Nanobody design against a Pectobacterium prophage protein

Target, a prophage protein from Pectobacterium: MNGQHLEVVTCVEHANVMNKQARAVLSMWLDSLSNEAQDEEEANLVAAVLSLVAGAINHLDKATEVRNAPTSTK

Starting nanobody (both chains numbered sequentially): EVQLVESGGGVVQPGRSLRLSCAASGFRVKYYAMHWVRQAPGKGLEWIGNILRDGSTSYNPSLKSLVTISRDDSTNTLYLQMNSLRAEDTAIYYCARSFIDRPSSDVSLLDSWGKGTLVTVSS

Co-folded model of the target and the binder:
Amino acid sequence: MNGQHLEVVTCVEHANVMNKQARAVLSMWLDSLSNEAQDEEEANLVAAVLSLVAGAINHLDKATEVRNAPTSTK
Amino acid sequence: EVQLVESGGGVVQPGRSLRLSCAASGFRVKYYAMHWVRQAPGKGLEWIGNILRDGSTSYNPSLKSLVTISRDDSTNTLYLQMNSLRAEDTAIYYCARSFIDRPSSDVSLLDSWGKGTLVTVSS
Repeated sequence: MNGQHLEVVTCVEHANVMNKQARAVLSMWLDSLSNEAQDEEEANLVAAVLSLVAGAINHLDKATEVRNAPTSTK
Repeated sequence: EVQLVESGGGVVQPGRSLRLSCAASGFRVKYYAMHWVRQAPGKGLEWIGNILRDGSTSYNPSLKSLVTISRDDSTNTLYLQMNSLRAEDTAIYYCARSFIDRPSSDVSLLDSWGKGTLVTVSS
């Protein structure tokens, strides 16, 4: 594994840690909102961003797992 | 603390119907994709279906005519209705949550799982 490849993997791992932190914050934000009509639009926006961040985490997890060749469930 | 608790399992005769419940706490089901998954004895996990934030549902094609997923946001409860049960439907049934609000049968994306409820279909 050359140095450029290791550098890329390290950057991906760091970005993924940041994304997981964002997911935690978005999840807490969503949980803090009420079921009242005034919060409904905000809750839907936060949930939409949460879904996107979770999708990004999934892609980055898969990118680093290819190097480790883990067993997957079909 | 995120928690999912399945109930409603038991022994049922073939041809009968059964409704399973999944009580959620620590989050609101209306804002996540919620899934049902089952595991027959000695088999791998089989995705049953999901319900998304907008209420739309998707099902495993092999089970689509036999199952219905619904959600009650006021009680924070997910349901699985199963009809015309057969011996091959004997399994542990799990509910699970995903942060990813899209139709997907990939069970590796599920972040929180219940402990399961056993359904035994016995003649």

Binding was never measured; all structures and outcomes here are computed predictions.

1. The first variant put tryptophan in place of the nanobody's Tyr31, lysine in place of Arg53 and glutamine in place of Ile100. It was expected to bind more weakly than the starting design, which remained the reference. Tyr31 had rested against target Leu30, Ala43 and Ala47, Arg53 had hydrogen-bonded to the backbone of target Asn44, and Ile100 had covered target Ala54 and Gly55. The variant could not be placed reliably, leaving the cause unclear.

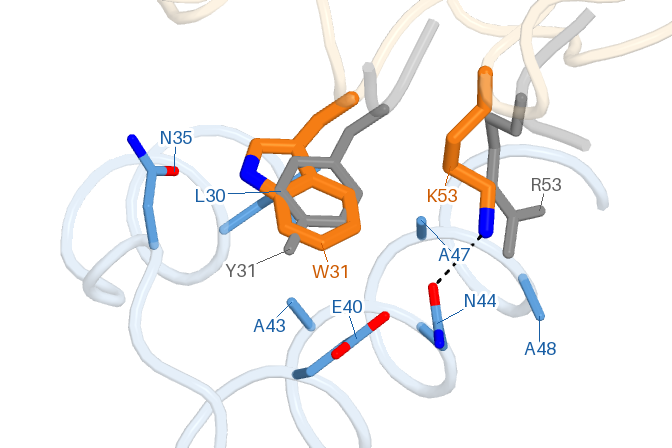
Tryptophan at 31 and lysine at 53 near target Leu30, Asn44 and Ala47, with old side chains gray, new ones orange and target residues blue. Here and below, any dashes link polar atoms that lie close in one sampled model; the text follows the consensus of the predictions, so the two can differ.

2. Isoleucine in place of Val29, serine in place of Ala33 and leucine in place of Ile100 probably left recognition intact, per the model. Positions 29 and 33 made no stable contact before or after. Leu100 reached target Ala54 but not Gly55, and the nanobody's Phe99 lost its contact with target Ala54, at no apparent net cost. The reference was kept.

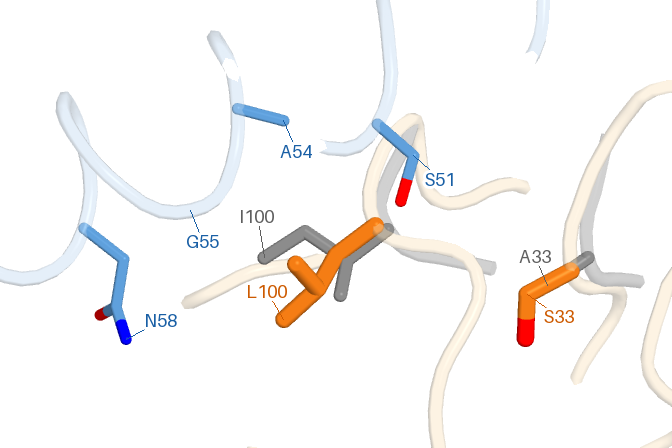
Leucine at 100 and serine at 33, with target Ala54 and Gly55.

3. Incorporating threonine in place of Arg28, isoleucine in place of Val29 and glutamate in place of Arg102 left predicted affinity about the same. In CDR1, Arg28 had hydrogen-bonded to target Asn35 and the backbone of Leu30, Leu33 and Ser34, whereas the short threonine only grazed Asn35. Positions 29 and 102 had no lasting contacts. The arginine's network may thus have mattered less than it appeared to. Nothing was carried forward.

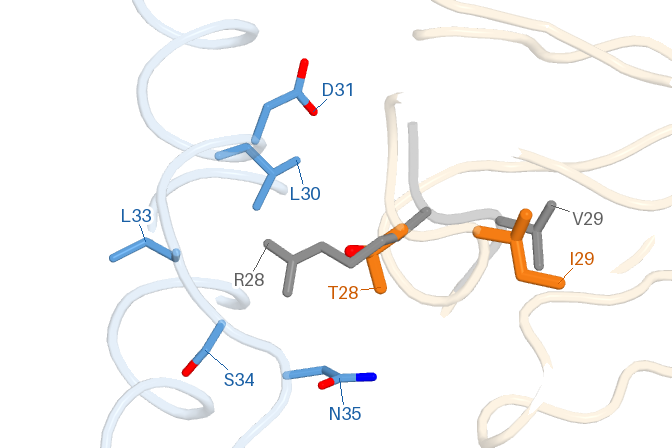
Threonine at 28 and isoleucine at 29, with target Leu30, Leu33, Ser34 and Asn35.

4. Threonine in place of Arg53 was predicted to weaken binding greatly. This CDR2 arginine had lain across target Ala47 and Ala48 while bonding to the Asn44 backbone. Threonine was probably too short to do both, although no dependable complex emerged to show it. Arg53 stayed.

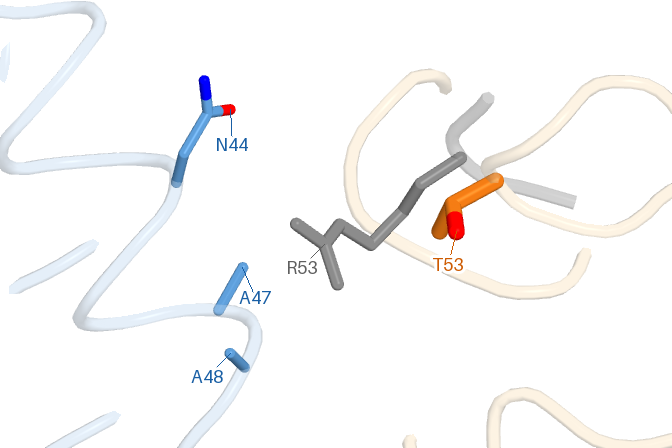
Threonine at 53, with target Asn44, Ala47 and Ala48.

5. With tyrosine in place of Arg28, valine in place of Lys30 and tryptophan in place of Arg53, one would have expected far weaker binding than the reference's. Both arginines that bonded to the target backbone were gone, along with a lysine that had only brushed target Asn35. The new contacts were uncertain, and the variant was dropped.

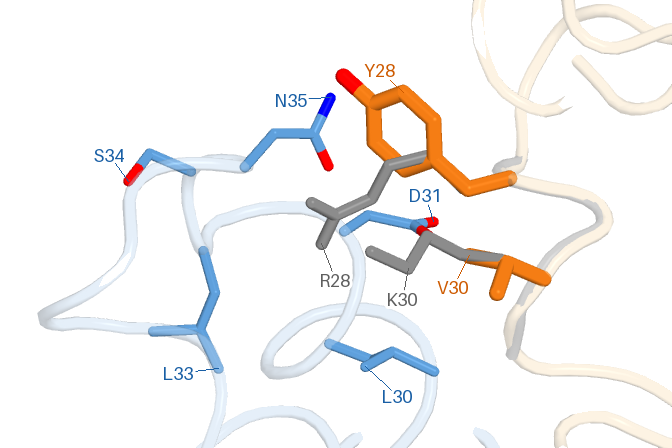
Tyrosine at 28 and valine at 30, laid onto the reference's pose, near target Leu30, Ser34 and Asn35.

6. Per the model, phenylalanine in place of Val29, leucine in place of Ile100 and glutamate in place of Leu109 probably impaired recognition. Ile100 had touched target Ala54 and Gly55, and Leu109 target Asn58. Val29 had no stable contact, though a bulky ring there might have disturbed CDR1. Without a reliable complex these effects could not be separated, and the reference stood.

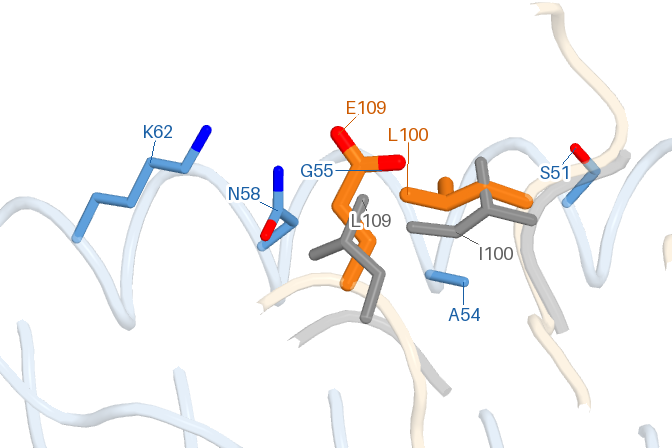
Leucine at 100 and glutamate at 109, with target Ala54, Gly55 and Asn58.

7. Incorporating tryptophan in place of Arg53 sharply reduced predicted affinity. The model found no convincing placement, and the replacement was discarded. Size alone seemed insufficient here: a rigid ring presumably could not follow arginine's flexible path over target Ala47 and Ala48 to the Asn44 backbone.

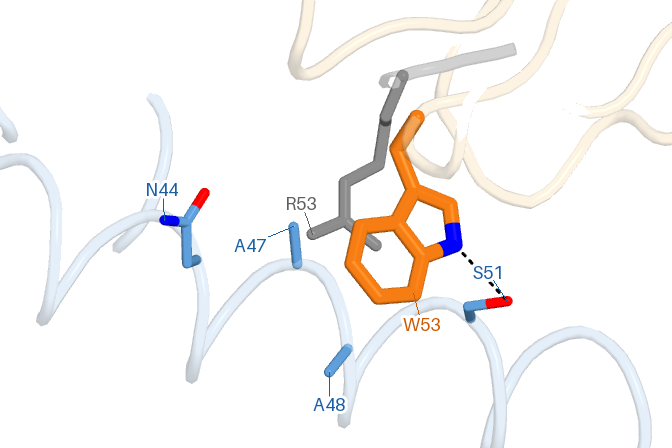
Tryptophan at 53, with target Asn44, Ala47, Ala48 and Ser51.

8. Proline in place of Gly26, phenylalanine in place of Arg53 and threonine in place of Asp101 were predicted to weaken binding greatly. Gly26 had skimmed target Asp31, and Asp101 had made a backbone hydrogen bond with target Ser51. No trustworthy new contacts were available, but the earlier single replacements made the loss of Arg53 the likeliest cause. The reference was unchanged.

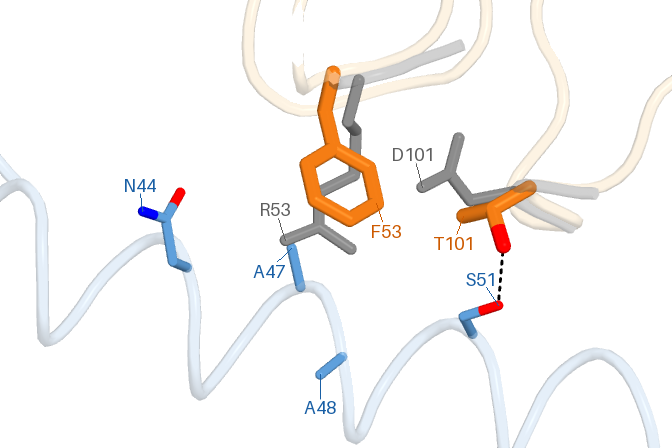
Phenylalanine at 53 and threonine at 101, with target Asn44, Ala47 and Ser51.

9. The variant with serine in place of Arg28, tryptophan in place of Phe99 and aspartate in place of Ile100 was expected to bind more weakly than the reference. Phe99, in CDR3, had nestled against target Arg23, Leu50 and Ala54. A larger ring might have fitted poorly, but the contacts of Arg28 and Ile100 were also at stake, and the binding geometry was unresolved. None was kept.

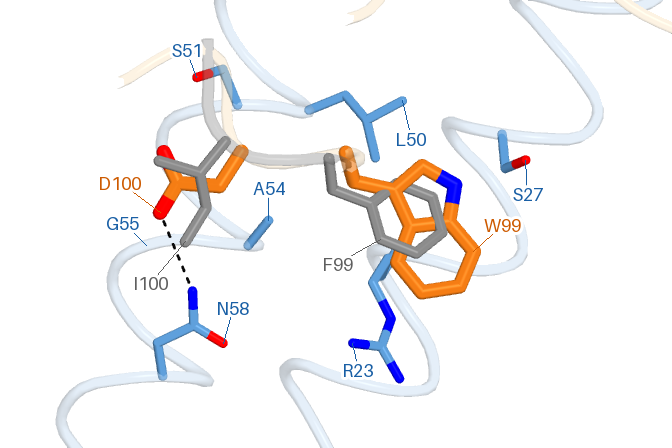
Tryptophan at 99 and aspartate at 100, with target Arg23, Leu50 and Ala54.

10. Glutamate in place of Leu109 probably enhanced recognition, according to the model. Leucine had leaned on target Asn58, whereas glutamate hardly reached it. That asparagine instead gained a hydrogen bond from the nanobody's Ser108 and a contact with Ile100. Removing the leucine may have let CDR3 settle around the polar amide. This variant became the reference.

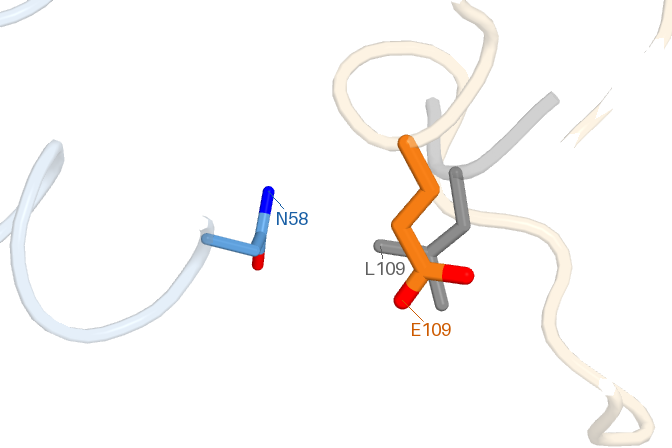
Glutamate at 109, with target Asn58.

11. Incorporating leucine in place of Ile100 reduced predicted affinity. Leucine kept the contacts with target Ala54 and Asn58 but lost Gly55, and the nanobody's Ser108 no longer bonded to Asn58. The starting design had lacked that bond, which may explain why leucine was tolerated among the replacements of variant 2. Ile100 was retained.

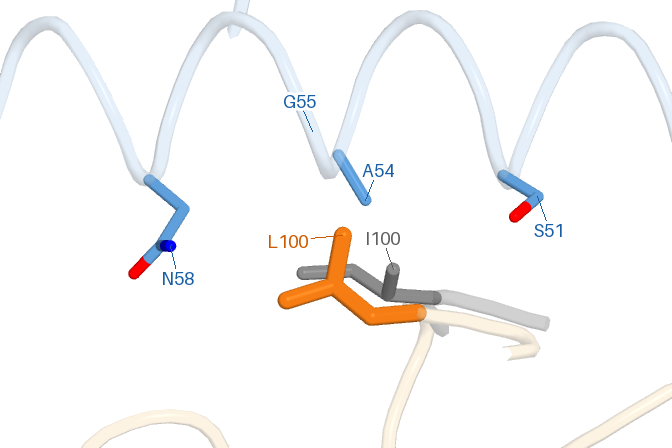
Leucine at 100, with target Ala54, Gly55 and Asn58.

12. In the computational screen, phenylalanine in place of Arg53, glutamine in place of Arg102 and arginine in place of Ser108 were predicted to weaken binding greatly. Arg102 had no stable partner, but Arg53 and Ser108 had hydrogen-bonded to target Asn44 and Asn58, respectively. Losing Arg53 could have sufficed, so this poorly defined complex said little about the other two. It was set aside.

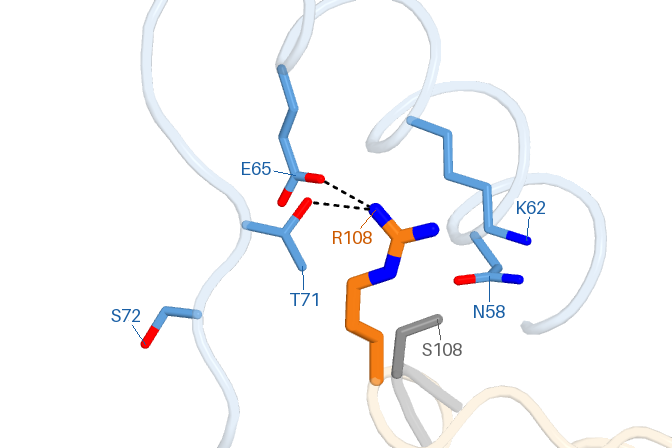
Arginine at 108, with target Asn58, Lys62 and Glu65.

13. With glutamate in place of Arg28, serine in place of Ile100 and threonine in place of Asp101, far weaker binding was expected. Glutamate could not donate Arg28's hydrogen bonds to the target backbone, and serine offered less surface to target Ala54, Gly55 and Asn58. Either might have contributed, as might the change beside target Ser51, but no reliable structure settled this. The reference held.

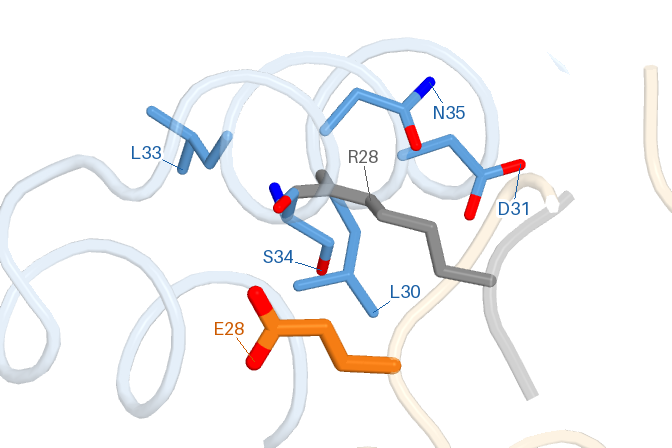
Glutamate at 28, with target Leu30, Asp31, Ser34 and Asn35.

14. Per the model, isoleucine in place of Val29, glutamate in place of Ile100 and glutamine in place of Asp111 probably enhanced recognition. Glu100 still covered target Ala54 and Gly55 and now hydrogen-bonded to Asn58. Gln111 lightly touched target Arg23, while Ile29 stayed off the interface. The nanobody also shifted: Arg28 lost its bonds to the target backbone, Phe99 met target Ser27, and target Asp31 gained a hydrogen bond from Tyr32 and a salt bridge from Arg97. No replacement could be credited alone, and all three entered the reference.

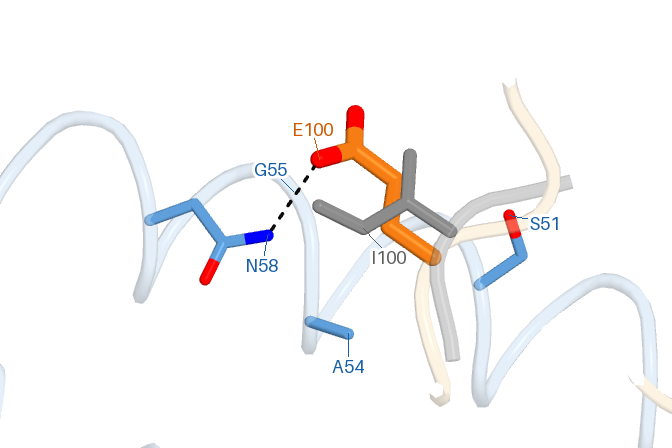
Glutamate at 100, with target Ala54, Gly55 and Asn58.

15. Incorporating tyrosine in place of both Glu100 and Glu109, with methionine in place of Leu110, reduced predicted affinity. Tyr100 lay against target Gly55 and Tyr109 against Gly55 and Asn58, while position 110 remained out of contact. Glu100's hydrogen bond to target Asn58 disappeared, as did a salt bridge that Glu109 had by then formed with target Lys62 and the contact of Tyr32 with target Leu50. These losses perhaps outweighed a renewed bond from Ser108 to target Asn58 and the separation of Arg102 from the like-charged target Lys62. The reference was kept.

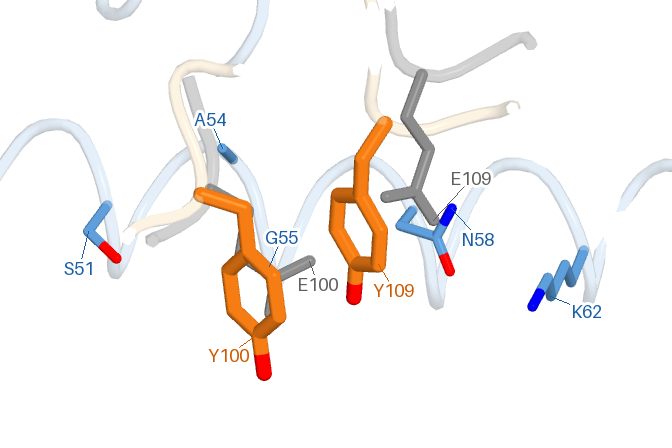
Tyrosines at 100 and 109, with target Gly55, Asn58 and Lys62.

16. Phenylalanine in place of Arg53 was predicted to weaken binding greatly. Even after the shift, the arginine had bonded to the backbone of target Asn44 and rested on Ala47. Phenylalanine's ring had no hydrogen-bond donor, a plausible reason for the loss, though the variant could not be positioned with confidence. Arg53 again stayed.

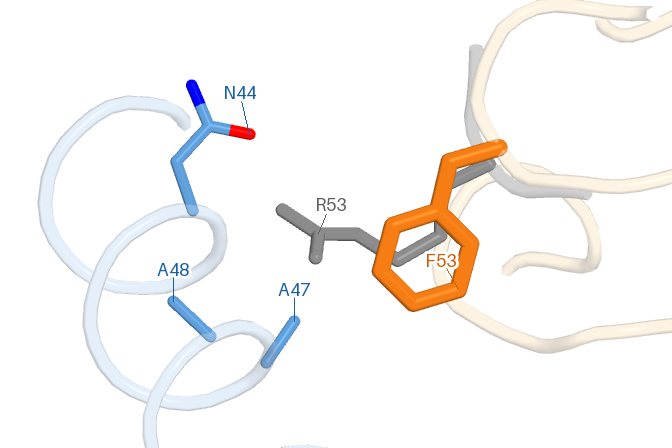
Phenylalanine at 53, with target Asn44, Ala47 and Ala48.

17. The variant with serine in place of Tyr32 and tyrosine in place of both Glu100 and Glu109 was expected to bind more tightly than the reference. Ser32 gave up the contacts with target Leu30, Asp31 and Leu50. The glutamates' polar bonds gave way to packing, with Tyr100 on target Gly55 and Tyr109 on Ala54 and Asn58. Elsewhere, Arg28 bonded to target Asn35, target Asn44 gained a contact from Tyr31 and a hydrogen bond from Arg53, and Arg102 no longer sat close to target Lys62. The small serine may have let the nanobody reseat around the tyrosines, but variant 15 also differed in carrying Met110, so its effect was not isolated. All three replacements were kept.

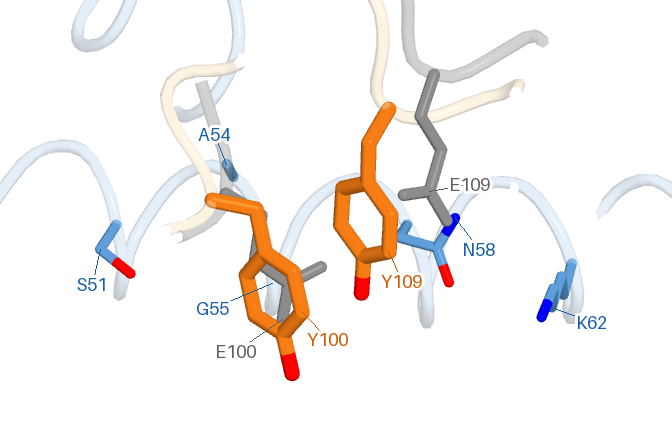
Tyrosines at 100 and 109, with target Ala54, Gly55, Asn58 and Lys62.

Variant 17 was the best overall, with a confidently modelled interface and far better predicted binding than the starting design. It carried Ile29, Ser32, Tyr100, Tyr109 and Gln111: EVQLVESGGGVVQPGRSLRLSCAASGFRIKYSAMHWVRQAPGKGLEWIGNILRDGSTSYNPSLKSLVTISRDDSTNTLYLQMNSLRAEDTAIYYCARSFYDRPSSDVSYLQSWGKGTLVTVSS

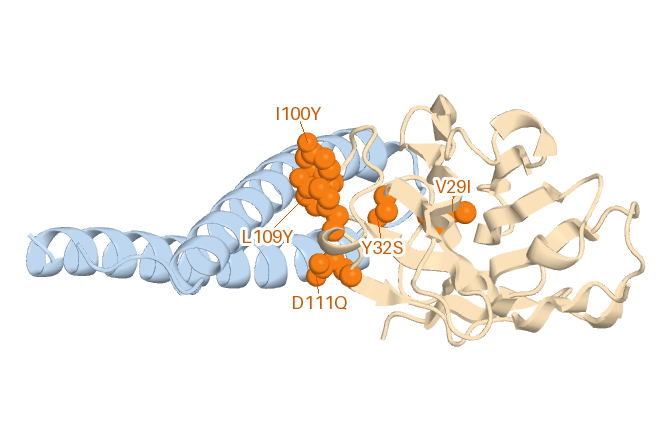
The whole final complex, with the target pale blue, the nanobody pale orange and side chains that differ from the start as orange spheres.

Against this target, the predictions most clearly favored arginine at nanobody position 53, long enough to cross target Ala47 and donate a hydrogen bond to Asn44. Threonine, tryptophan and phenylalanine were each strongly disfavored there, and lysine appeared only in a combination that fared worse. The favored interface also kept aromatic rings at 31, against target Leu30, Ala43 and Asn44, and at 99, against target Arg23, Ser27 and Leu50. Arg97 and Asp106 paired with the opposite charges of target Asp31 and Lys62, though neither was varied, while Ser108 bonded to target Asn58 and Asp101 made a backbone bond with target Ser51.

At 100, the predictions favored side chains that covered target Gly55, and gave no reason to choose leucine. At 109 they preferred glutamate to leucine. Tyrosines at both positions did best alongside a small serine at 32, but were disfavored alongside Tyr32 and Met110, so these positions are best chosen together. Arg28's bonds to the target backbone appeared expendable, whereas replacing Arg53 was the change to avoid.